The binder covered a patch on the small, regulatory subunit of bacterial acetolactate synthase, made up of one exposed helix and the strands and loops beside it.

Target sequence, possibly a single domain of the protein: MEVKRHTIKLVVNNKPDVLARIAGVFSARGFNIESISANVTMDPNVTKIRIVTMGDTSTVTKIQNQLKKLVDVLSVSHVRESKQGQREMILMQVKLTDKNRNDVMKAIDELQCKIVTRKSDYCILEATGSEEELEILVQRFDSLGIEDLSRSGVVAL

Starting design, a helical minibinder of 78 residues: GESREERVRRLMMEMARVAEELARHYRKSFSPREIEELFEEEFERLAEEFGLEDDPSIKEIAKQLALPYLRRAIAAAS

Backbone model:
């Protein structure tokens, strides 16, 4: 069986006990969580949780089935990585010098970044995209001088 | 010993109580930013006390799930 990266989306009632129960399912199977995020929904009592884990498909399916049985877990689904609704936001602080200014401004325009802050010696840029799109963007600005970088993690529907 | 699942449950229950306590002091003693900072500081203290520093992934999601408790408590107190 082939080990793959799987993304599991949970929709939960965000009561204090629910995280402990989710953690119990993963703990019982010795699964490593590579990343996890929580996002609010339009209902303030309901939260979407995304879990990225490595495993074979049969083991991940068993985890999904166990999660579906938990109190306060409203739905469990496998997230399709390349589909609509998967976005990530990035903030970058990029150095501005007399030598690189035109190249930085050209990159901002070509990659359609939003300028959040502009100073004489740096700017702060915001961009949103898929993991692949943001990797290209970071590589472009890395050659120009990234001073600081923060990523939100993936938000998905 | 207490399992990780039980420690997580205790942490989340305590953060719900902290949210309600802080919400009672909202507008009297603290700005919205100050209350959020106090809530996060208490989260870090309790997460360490309950032994969750050894599992940063679980600690991080617990923090993300607890933050709405504060916002709900403030809204209910308004």

All structures and binding effects were computed, and none was measured. A script chose the mutations, applying each set to the best design so far. At the outset this was the starting design, which could not be placed on the target with confidence.

## Variant 1

With R to K at position 72, predicted affinity for the target decreased. This mutation in the binder's third helix kept the positive charge on a smaller head group. Neither design settled into a reliable pose, so there were no contacts to explain the difference. The starting design was kept.

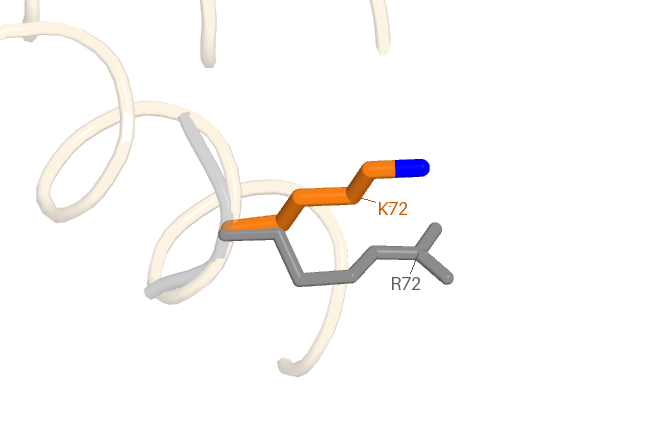
R to K at position 72, with no target residue near enough to draw; close-ups show old side chains in gray, new ones in orange and target residues in blue. Here and below, any dashes link polar atoms that lie close in one sampled model; the text follows the consensus of the predictions, so the two can differ.

## Variant 2

The binder carrying E to R at position 5 was predicted to underperform the starting design. The mutation reversed a charge in the first helix, but the binder's placement remained uncertain and the cause could not be traced. It was dropped.

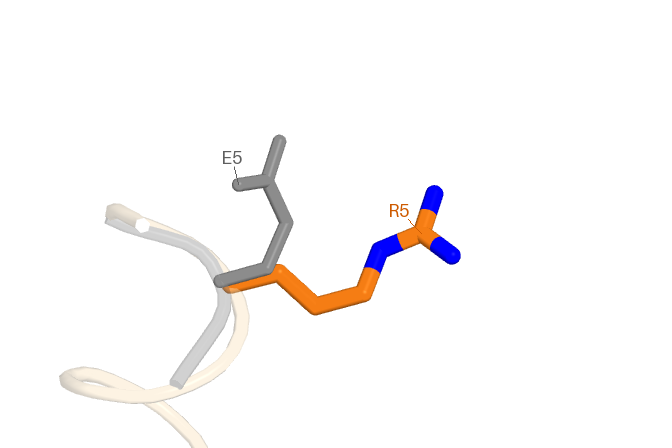
E to R at position 5, with no target residue close enough to appear.

## Variant 3

With R to K at position 72 and A to W at position 75, engagement with the target likely intensified. A credible pose appeared. The binder's K72 lay against target N14 and N45, hydrogen bonding to the backbone of the former and also to the latter, while its W75 rested on target P44.

Since lysine alone had not helped, the tryptophan made the difference in this background, plausibly because its broad ring could cover a proline beyond alanine's reach. Whether lysine was also needed remained open. Both mutations were carried forward.

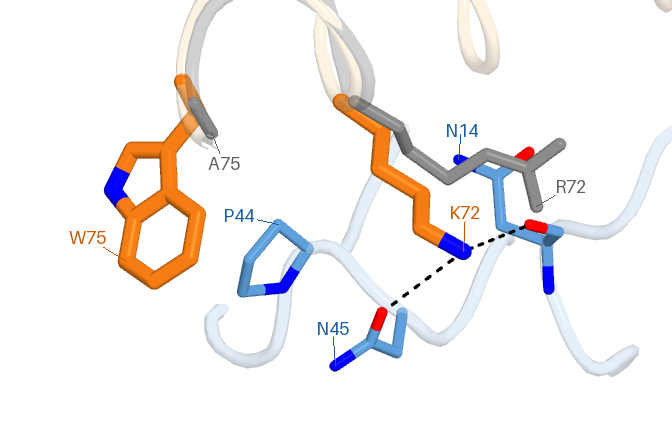
R to K at position 72 and A to W at position 75, with target N14, P44 and N45.

## Variant 4

When the binder took on R to E at position 9, its predicted engagement was enhanced. In the first helix, R9 had touched only target A20. E9 kept that contact, reached target R21 and G24, and formed a salt bridge with R21. The binder's E5 also paired with that arginine, while its I58 lost contact with target F26.

Replacing a positive charge near R21 with a negative one probably turned repulsion into attraction. This became the best design so far.

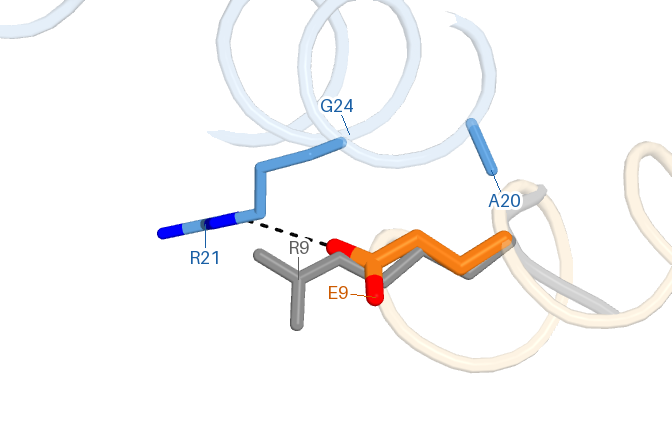
R to E at position 9, with target A20, R21 and G24.

## Variant 5

Introducing R to S at position 4 and E to D at position 5 gave much looser predicted binding. The binder's R4 had hydrogen bonded to the backbone of target S27, and its E5 had paired with target R21 while lying over G24 and A28. The variant had no dependable pose. Both replacements were shorter and may have fallen short of the target helix, though their effects could not be separated. Neither was kept.

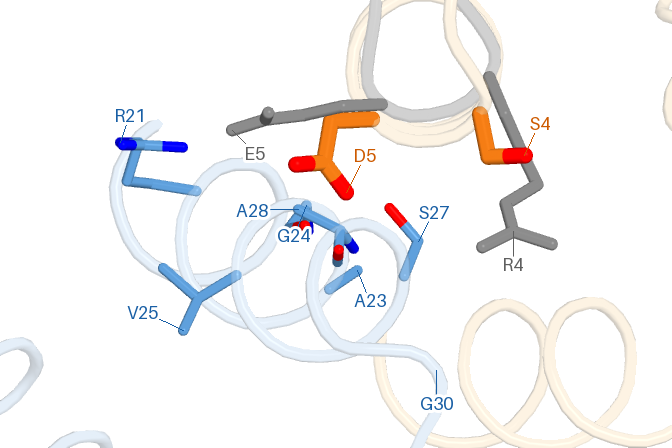
R to S at position 4 and E to D at position 5, with target residues including R21, G24, S27 and A28.

## Variant 6

With M to Y at position 12 and K to A at position 72, predicted affinity fell sharply. The binder's M12 had fitted against target L19, A20 and A23, and its K72 had bonded to target N14 and N45. The model could no longer place the binder reliably. A rigid ring may have fitted poorly where flexible methionine had lain, and alanine could not make lysine's side-chain hydrogen bonds. Either could have been responsible, and both were discarded.

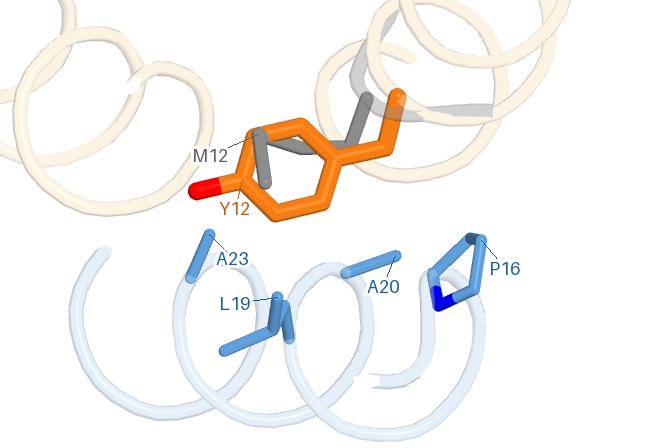
M to Y at position 12, with target P16, L19, A20 and A23.

## Variant 7

The binder carrying E to V at position 60 and P to L at position 68 roughly matched the best design so far in predicted binding. Both mutations lay in the third helix. Binder position 60 only grazed target I36, before and after. L68 kept proline's contacts with target A38 and T47 and added packing against N14, L19 and I49, but lost the backbone hydrogen bond to N14.

The binder's R4 also lost its bond to target S27, and its E9 slipped off target G24. Gains and losses may have cancelled, and the pair was not adopted.

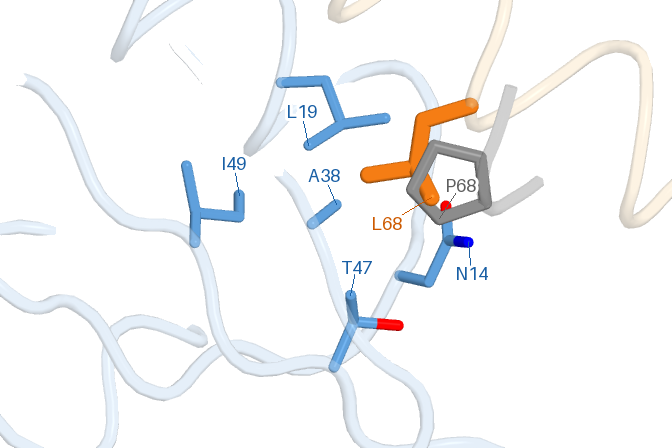
P to L at position 68, with target N14, L19, A38, T47 and I49.

## Variant 8

With M to G at position 13 and W to F at position 75, engagement likely faded a great deal. The binder's M13 had covered target P16 and A20, and its W75 had covered target P44. No trustworthy pose remained. Both mutations removed nonpolar surface, and glycine also tends to destabilize helices, so either might account for the loss. The variant was set aside.

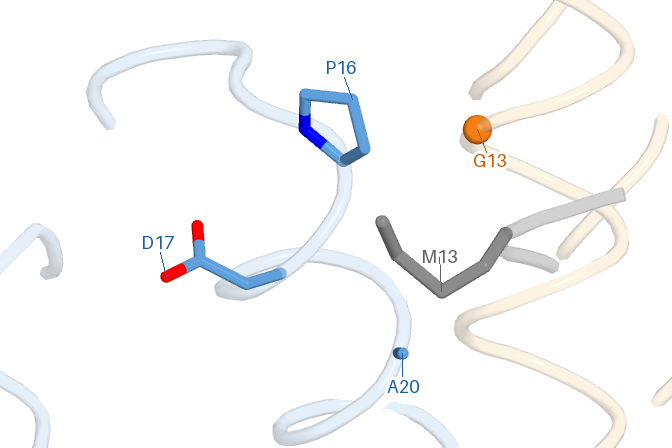
M to G at position 13, with target P16, D17 and A20.

## Variant 9

Once the binder took on E to Q at position 5 and I to L at position 61, its predicted engagement was enhanced. Q5 stayed over target G24 and A28 but gave up the salt bridge to R21. In the third helix, L61 kept isoleucine's contacts with target A23, I33 and I36 and extended to F26 and I51. The backbone of binder Y69 gained a hydrogen bond to target N14.

Leucine branches farther from the backbone and may have filled this hydrophobic hollow better, although neither mutation was tested alone. The salt bridge from position 5 appeared dispensable. Both were carried forward.

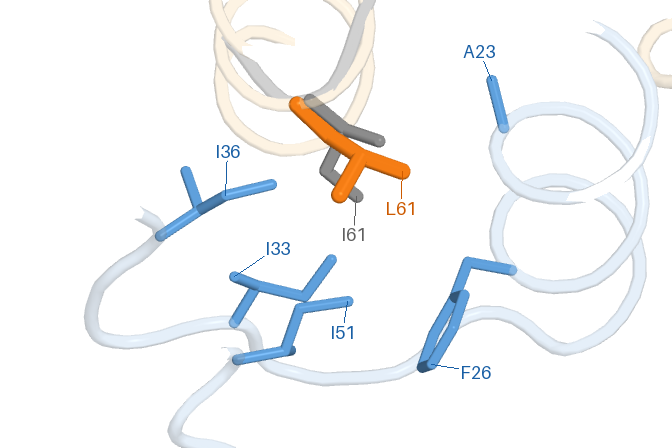
I to L at position 61, with target A23, F26, I33, I36 and I51.

## Variant 10

Introducing Y to F at position 69 and K to E at position 72 led to far looser modelled binding. The binder's F69 still touched target P16 and added L19, but the backbone bond to N14 was gone. Its E72 merely brushed target N14, P44 and N45, making neither of lysine's hydrogen bonds. Elsewhere, binder E60 gained contact with target I36 as binder L65 lost it.

Glutamate cannot donate a hydrogen bond to a backbone carbonyl, which may explain part of the decline, but the other mutation could also have contributed. Neither was retained.

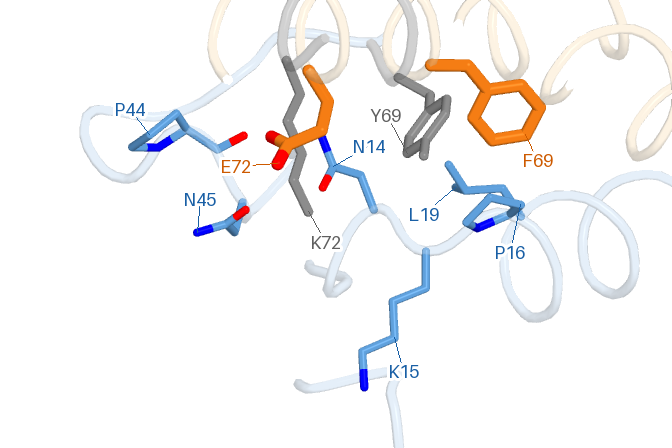
Y to F at position 69 and K to E at position 72, with target residues including N14, P16, L19, P44 and N45.

## Variant 11

With V to F at position 8 and L to W at position 65, predicted affinity dropped steeply. The binder's V8 had sat against target A23 and S27, and its L65 against target I22, A23, I36 and I49. The pose became uncertain. Two large rings around the small A23 probably crowded a close-fitting part of the interface, though one might have sufficed. Both were rejected.

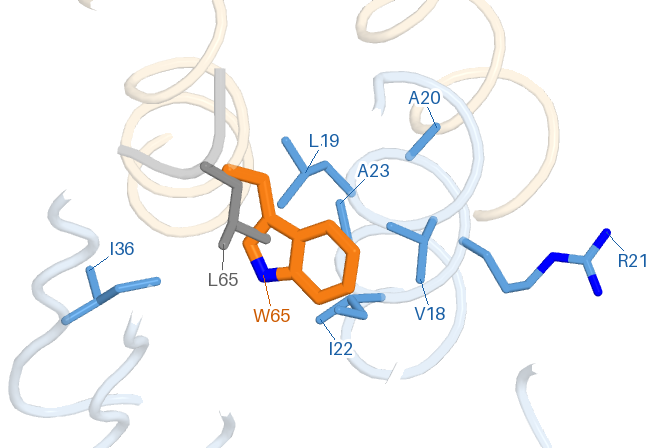
L to W at position 65, with target residues including L19, I22, A23 and I36.

## Variant 12

The binder carrying M to F at position 12 and I to A at position 58 was predicted to fall far short of the best design so far. F12 kept target L19 and A20 but traded A23 for P16. A58 scarcely reached target S27, where isoleucine had packed. The binder's L61 lost target I51, and its Y69 exchanged the hydrogen bond to target N14 for simple contact.

A ring at one position and a gap at the other may have unseated the binder's helices. The pair was dropped without either being isolated.

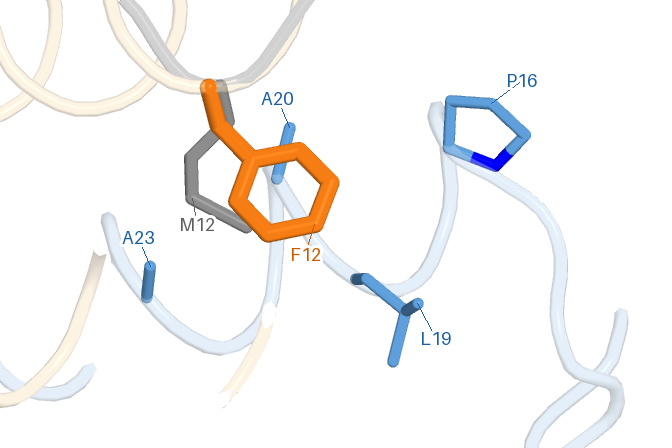
M to F at position 12, with target P16, L19, A20 and A23.

## Variant 13

With L to M at position 61 and K to E at position 72, engagement likely weakened greatly. The binder's L61 had filled the hollow around target F26, I33 and I36, and its K72 had bonded to target N14 and N45. Neither replacement could be placed with confidence. A second large loss involving E72 cast suspicion on it and left methionine's own effect unknown. The variant was not kept.

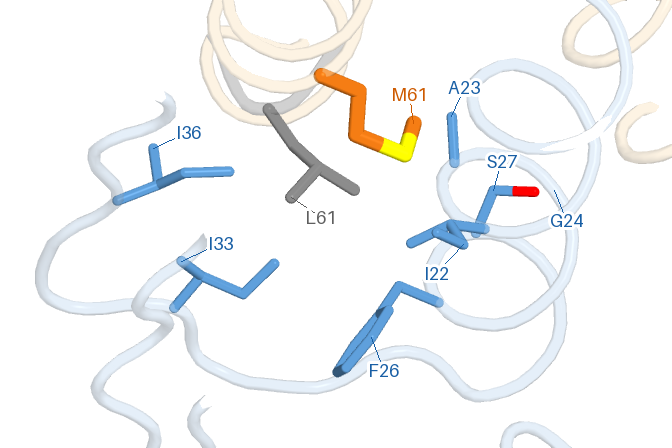
L to M at position 61, with target residues including A23, F26, I33 and I36.

## Variant 14

When the binder took on E to L at position 9, its predicted engagement was severely impaired. E9 had lain along target A20, R21 and G24, and with leucine there was no convincing pose. Leucine offered nonpolar surface but no charge, suggesting that the salt bridge to target R21 mattered more than packing here. Glutamate stayed.

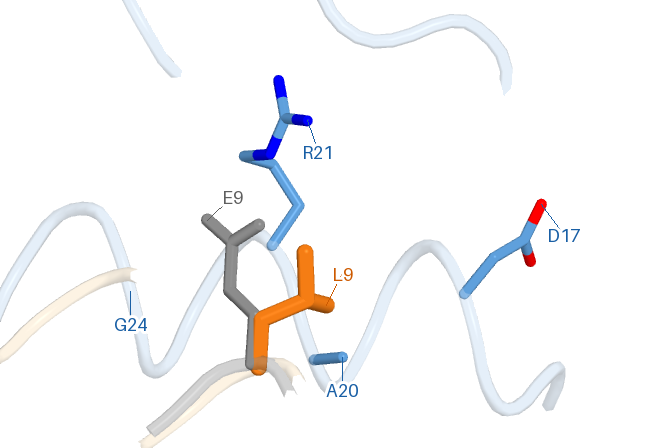
E to L at position 9, with target D17, A20, R21 and G24.

## Variant 15

Introducing E to D at position 9 produced much looser predicted binding. The pose was again uncertain, although the negative charge remained. Aspartate is one methylene shorter and less favorable in a helix, so it may have failed to present its carboxylate to target R21. With the arginine and leucine results, this suggested a need for both charge and reach. The mutation was discarded.

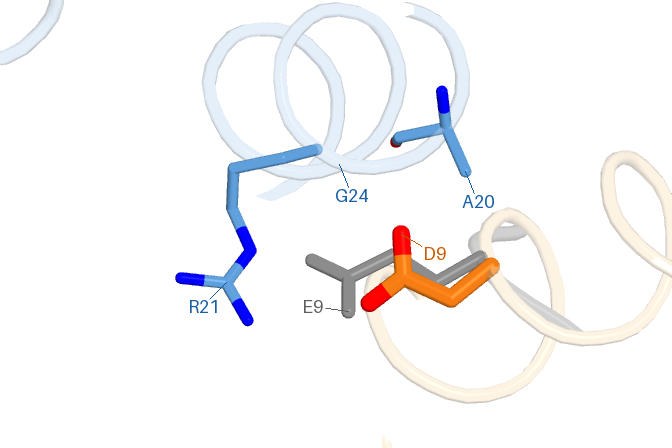
E to D at position 9, with target A20, R21 and G24.

## Variant 16

With R to E at position 71, predicted affinity decreased sharply. The binder's R71 had only skimmed target A38 and N39, yet the variant could not be positioned reliably. Such faint contacts did not explain so large a loss. Arginine was retained.

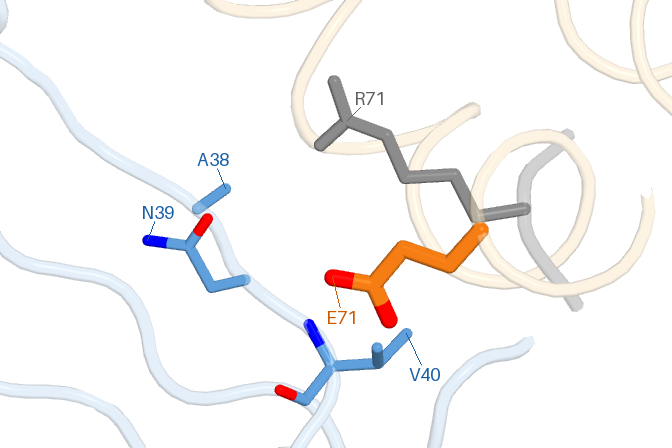
R to E at position 71, with target A38, N39 and V40.

## Variant 17

The binder carrying L to T at position 65 was predicted to underperform the best design so far by a wide margin. L65 had nestled among target I22, A23, I36 and I49, whereas T65 yielded no dependable pose. Smaller and more polar, threonine probably left this hydrophobic site underfilled. Together with the tryptophan variant, this hinted at a preference for a medium-sized aliphatic side chain. Leucine stayed.

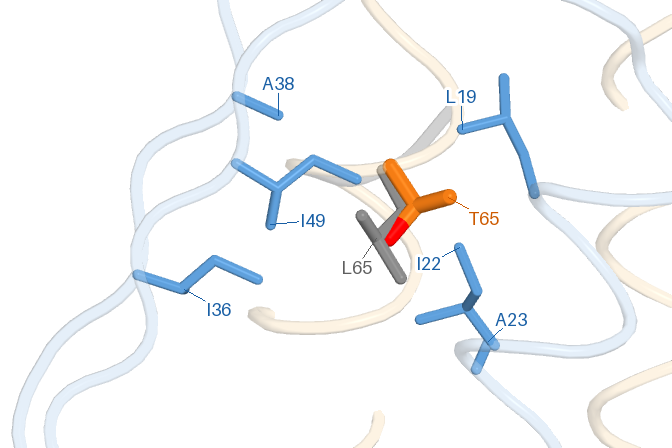
L to T at position 65, with target L19, I22, A23, I36, A38 and I49.

## Variant 18

With Y to H at position 69 and W to V at position 75, engagement likely faded drastically. The binder's Y69 had rested on target P16, with its backbone bonded to N14, and its W75 had rested on target P44. The binder's placement became doubtful. Shrinking both side chains may have removed useful ring packing against the prolines, but their shares were unresolved. Both mutations were dropped.

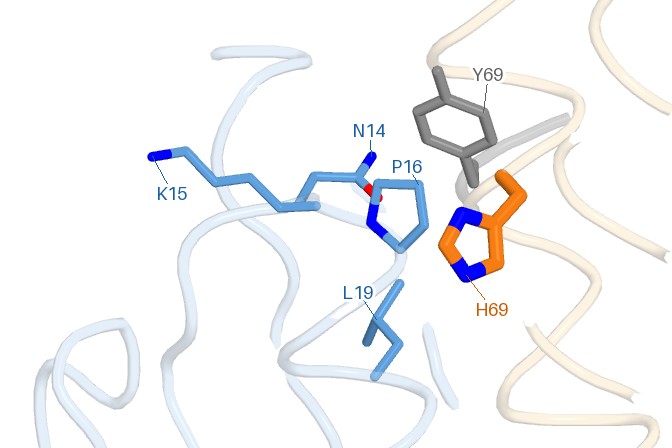
Y to H at position 69, with target N14, K15, P16 and L19.

## Variant 19

When the binder took on R to Y at position 4, its predicted engagement was enhanced. R4 had by then been packing against target S27 without a hydrogen bond, and Y4 did the same. The binder's I58 regained target F26, while its L65 lost target I36. A flat ring may have seated this end of the first helix better, though the contacts did not clearly explain the gain. The mutation was kept.

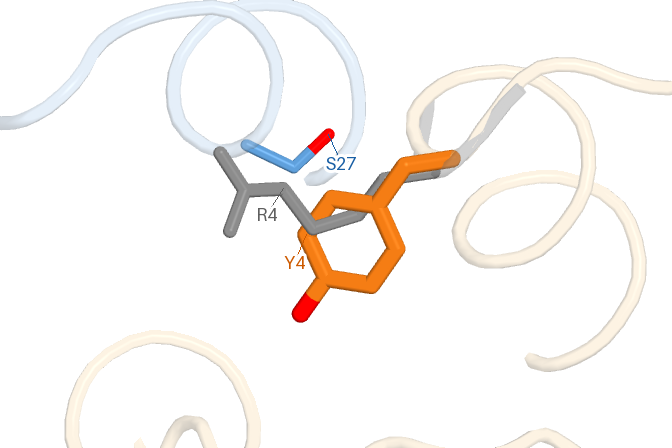
R to Y at position 4, with target S27.

## The final design

Variant 19 was the best overall, with a confidently modelled interface and far stronger predicted binding than the start. It carried Y4, Q5, E9, L61, K72 and W75 as its mutations.

Final sequence: GESYQERVERLMMEMARVAEELARHYRKSFSPREIEELFEEEFERLAEEFGLEDDPSIKELAKQLALPYLRKAIWAAS

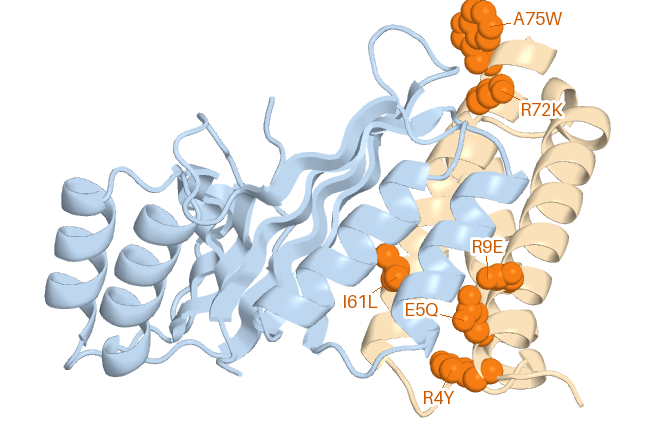
The final complex, with the target in pale blue, the binder in pale orange and side chains that differ from the start as orange spheres.

## What the target wanted

The predictions favored a hydrophobic center built from the binder's first and third helices. Medium-sized nonpolar side chains suited it: binder V8, M12 and M13 along the target helix from P16 to S27, I58 against target F26 and S27, L61 against target F26, I33, I36 and I51, and L65 against target I22, A23 and I49.

Around this center, the predictions favored glutamate at binder position 9, with the charge and length to pair with target R21. Binder Y4 and Q5 covered target G24, S27 and A28. At the other end, binder K72 and the backbone of P68 hydrogen bonded to target N14, K72 also bonded to target N45, and the rings of binder Y69 and W75 lay on target P16 and P44.

The clearest things to avoid, each tested alone, were arginine, leucine or aspartate at binder position 9, threonine at 65 and glutamate at 71. On the weaker evidence of paired mutations, the predictions also disfavored aromatic rings at 8, 12 and 65, smaller side chains at 13, 58, 69 and 75, and alanine or glutamate at 72.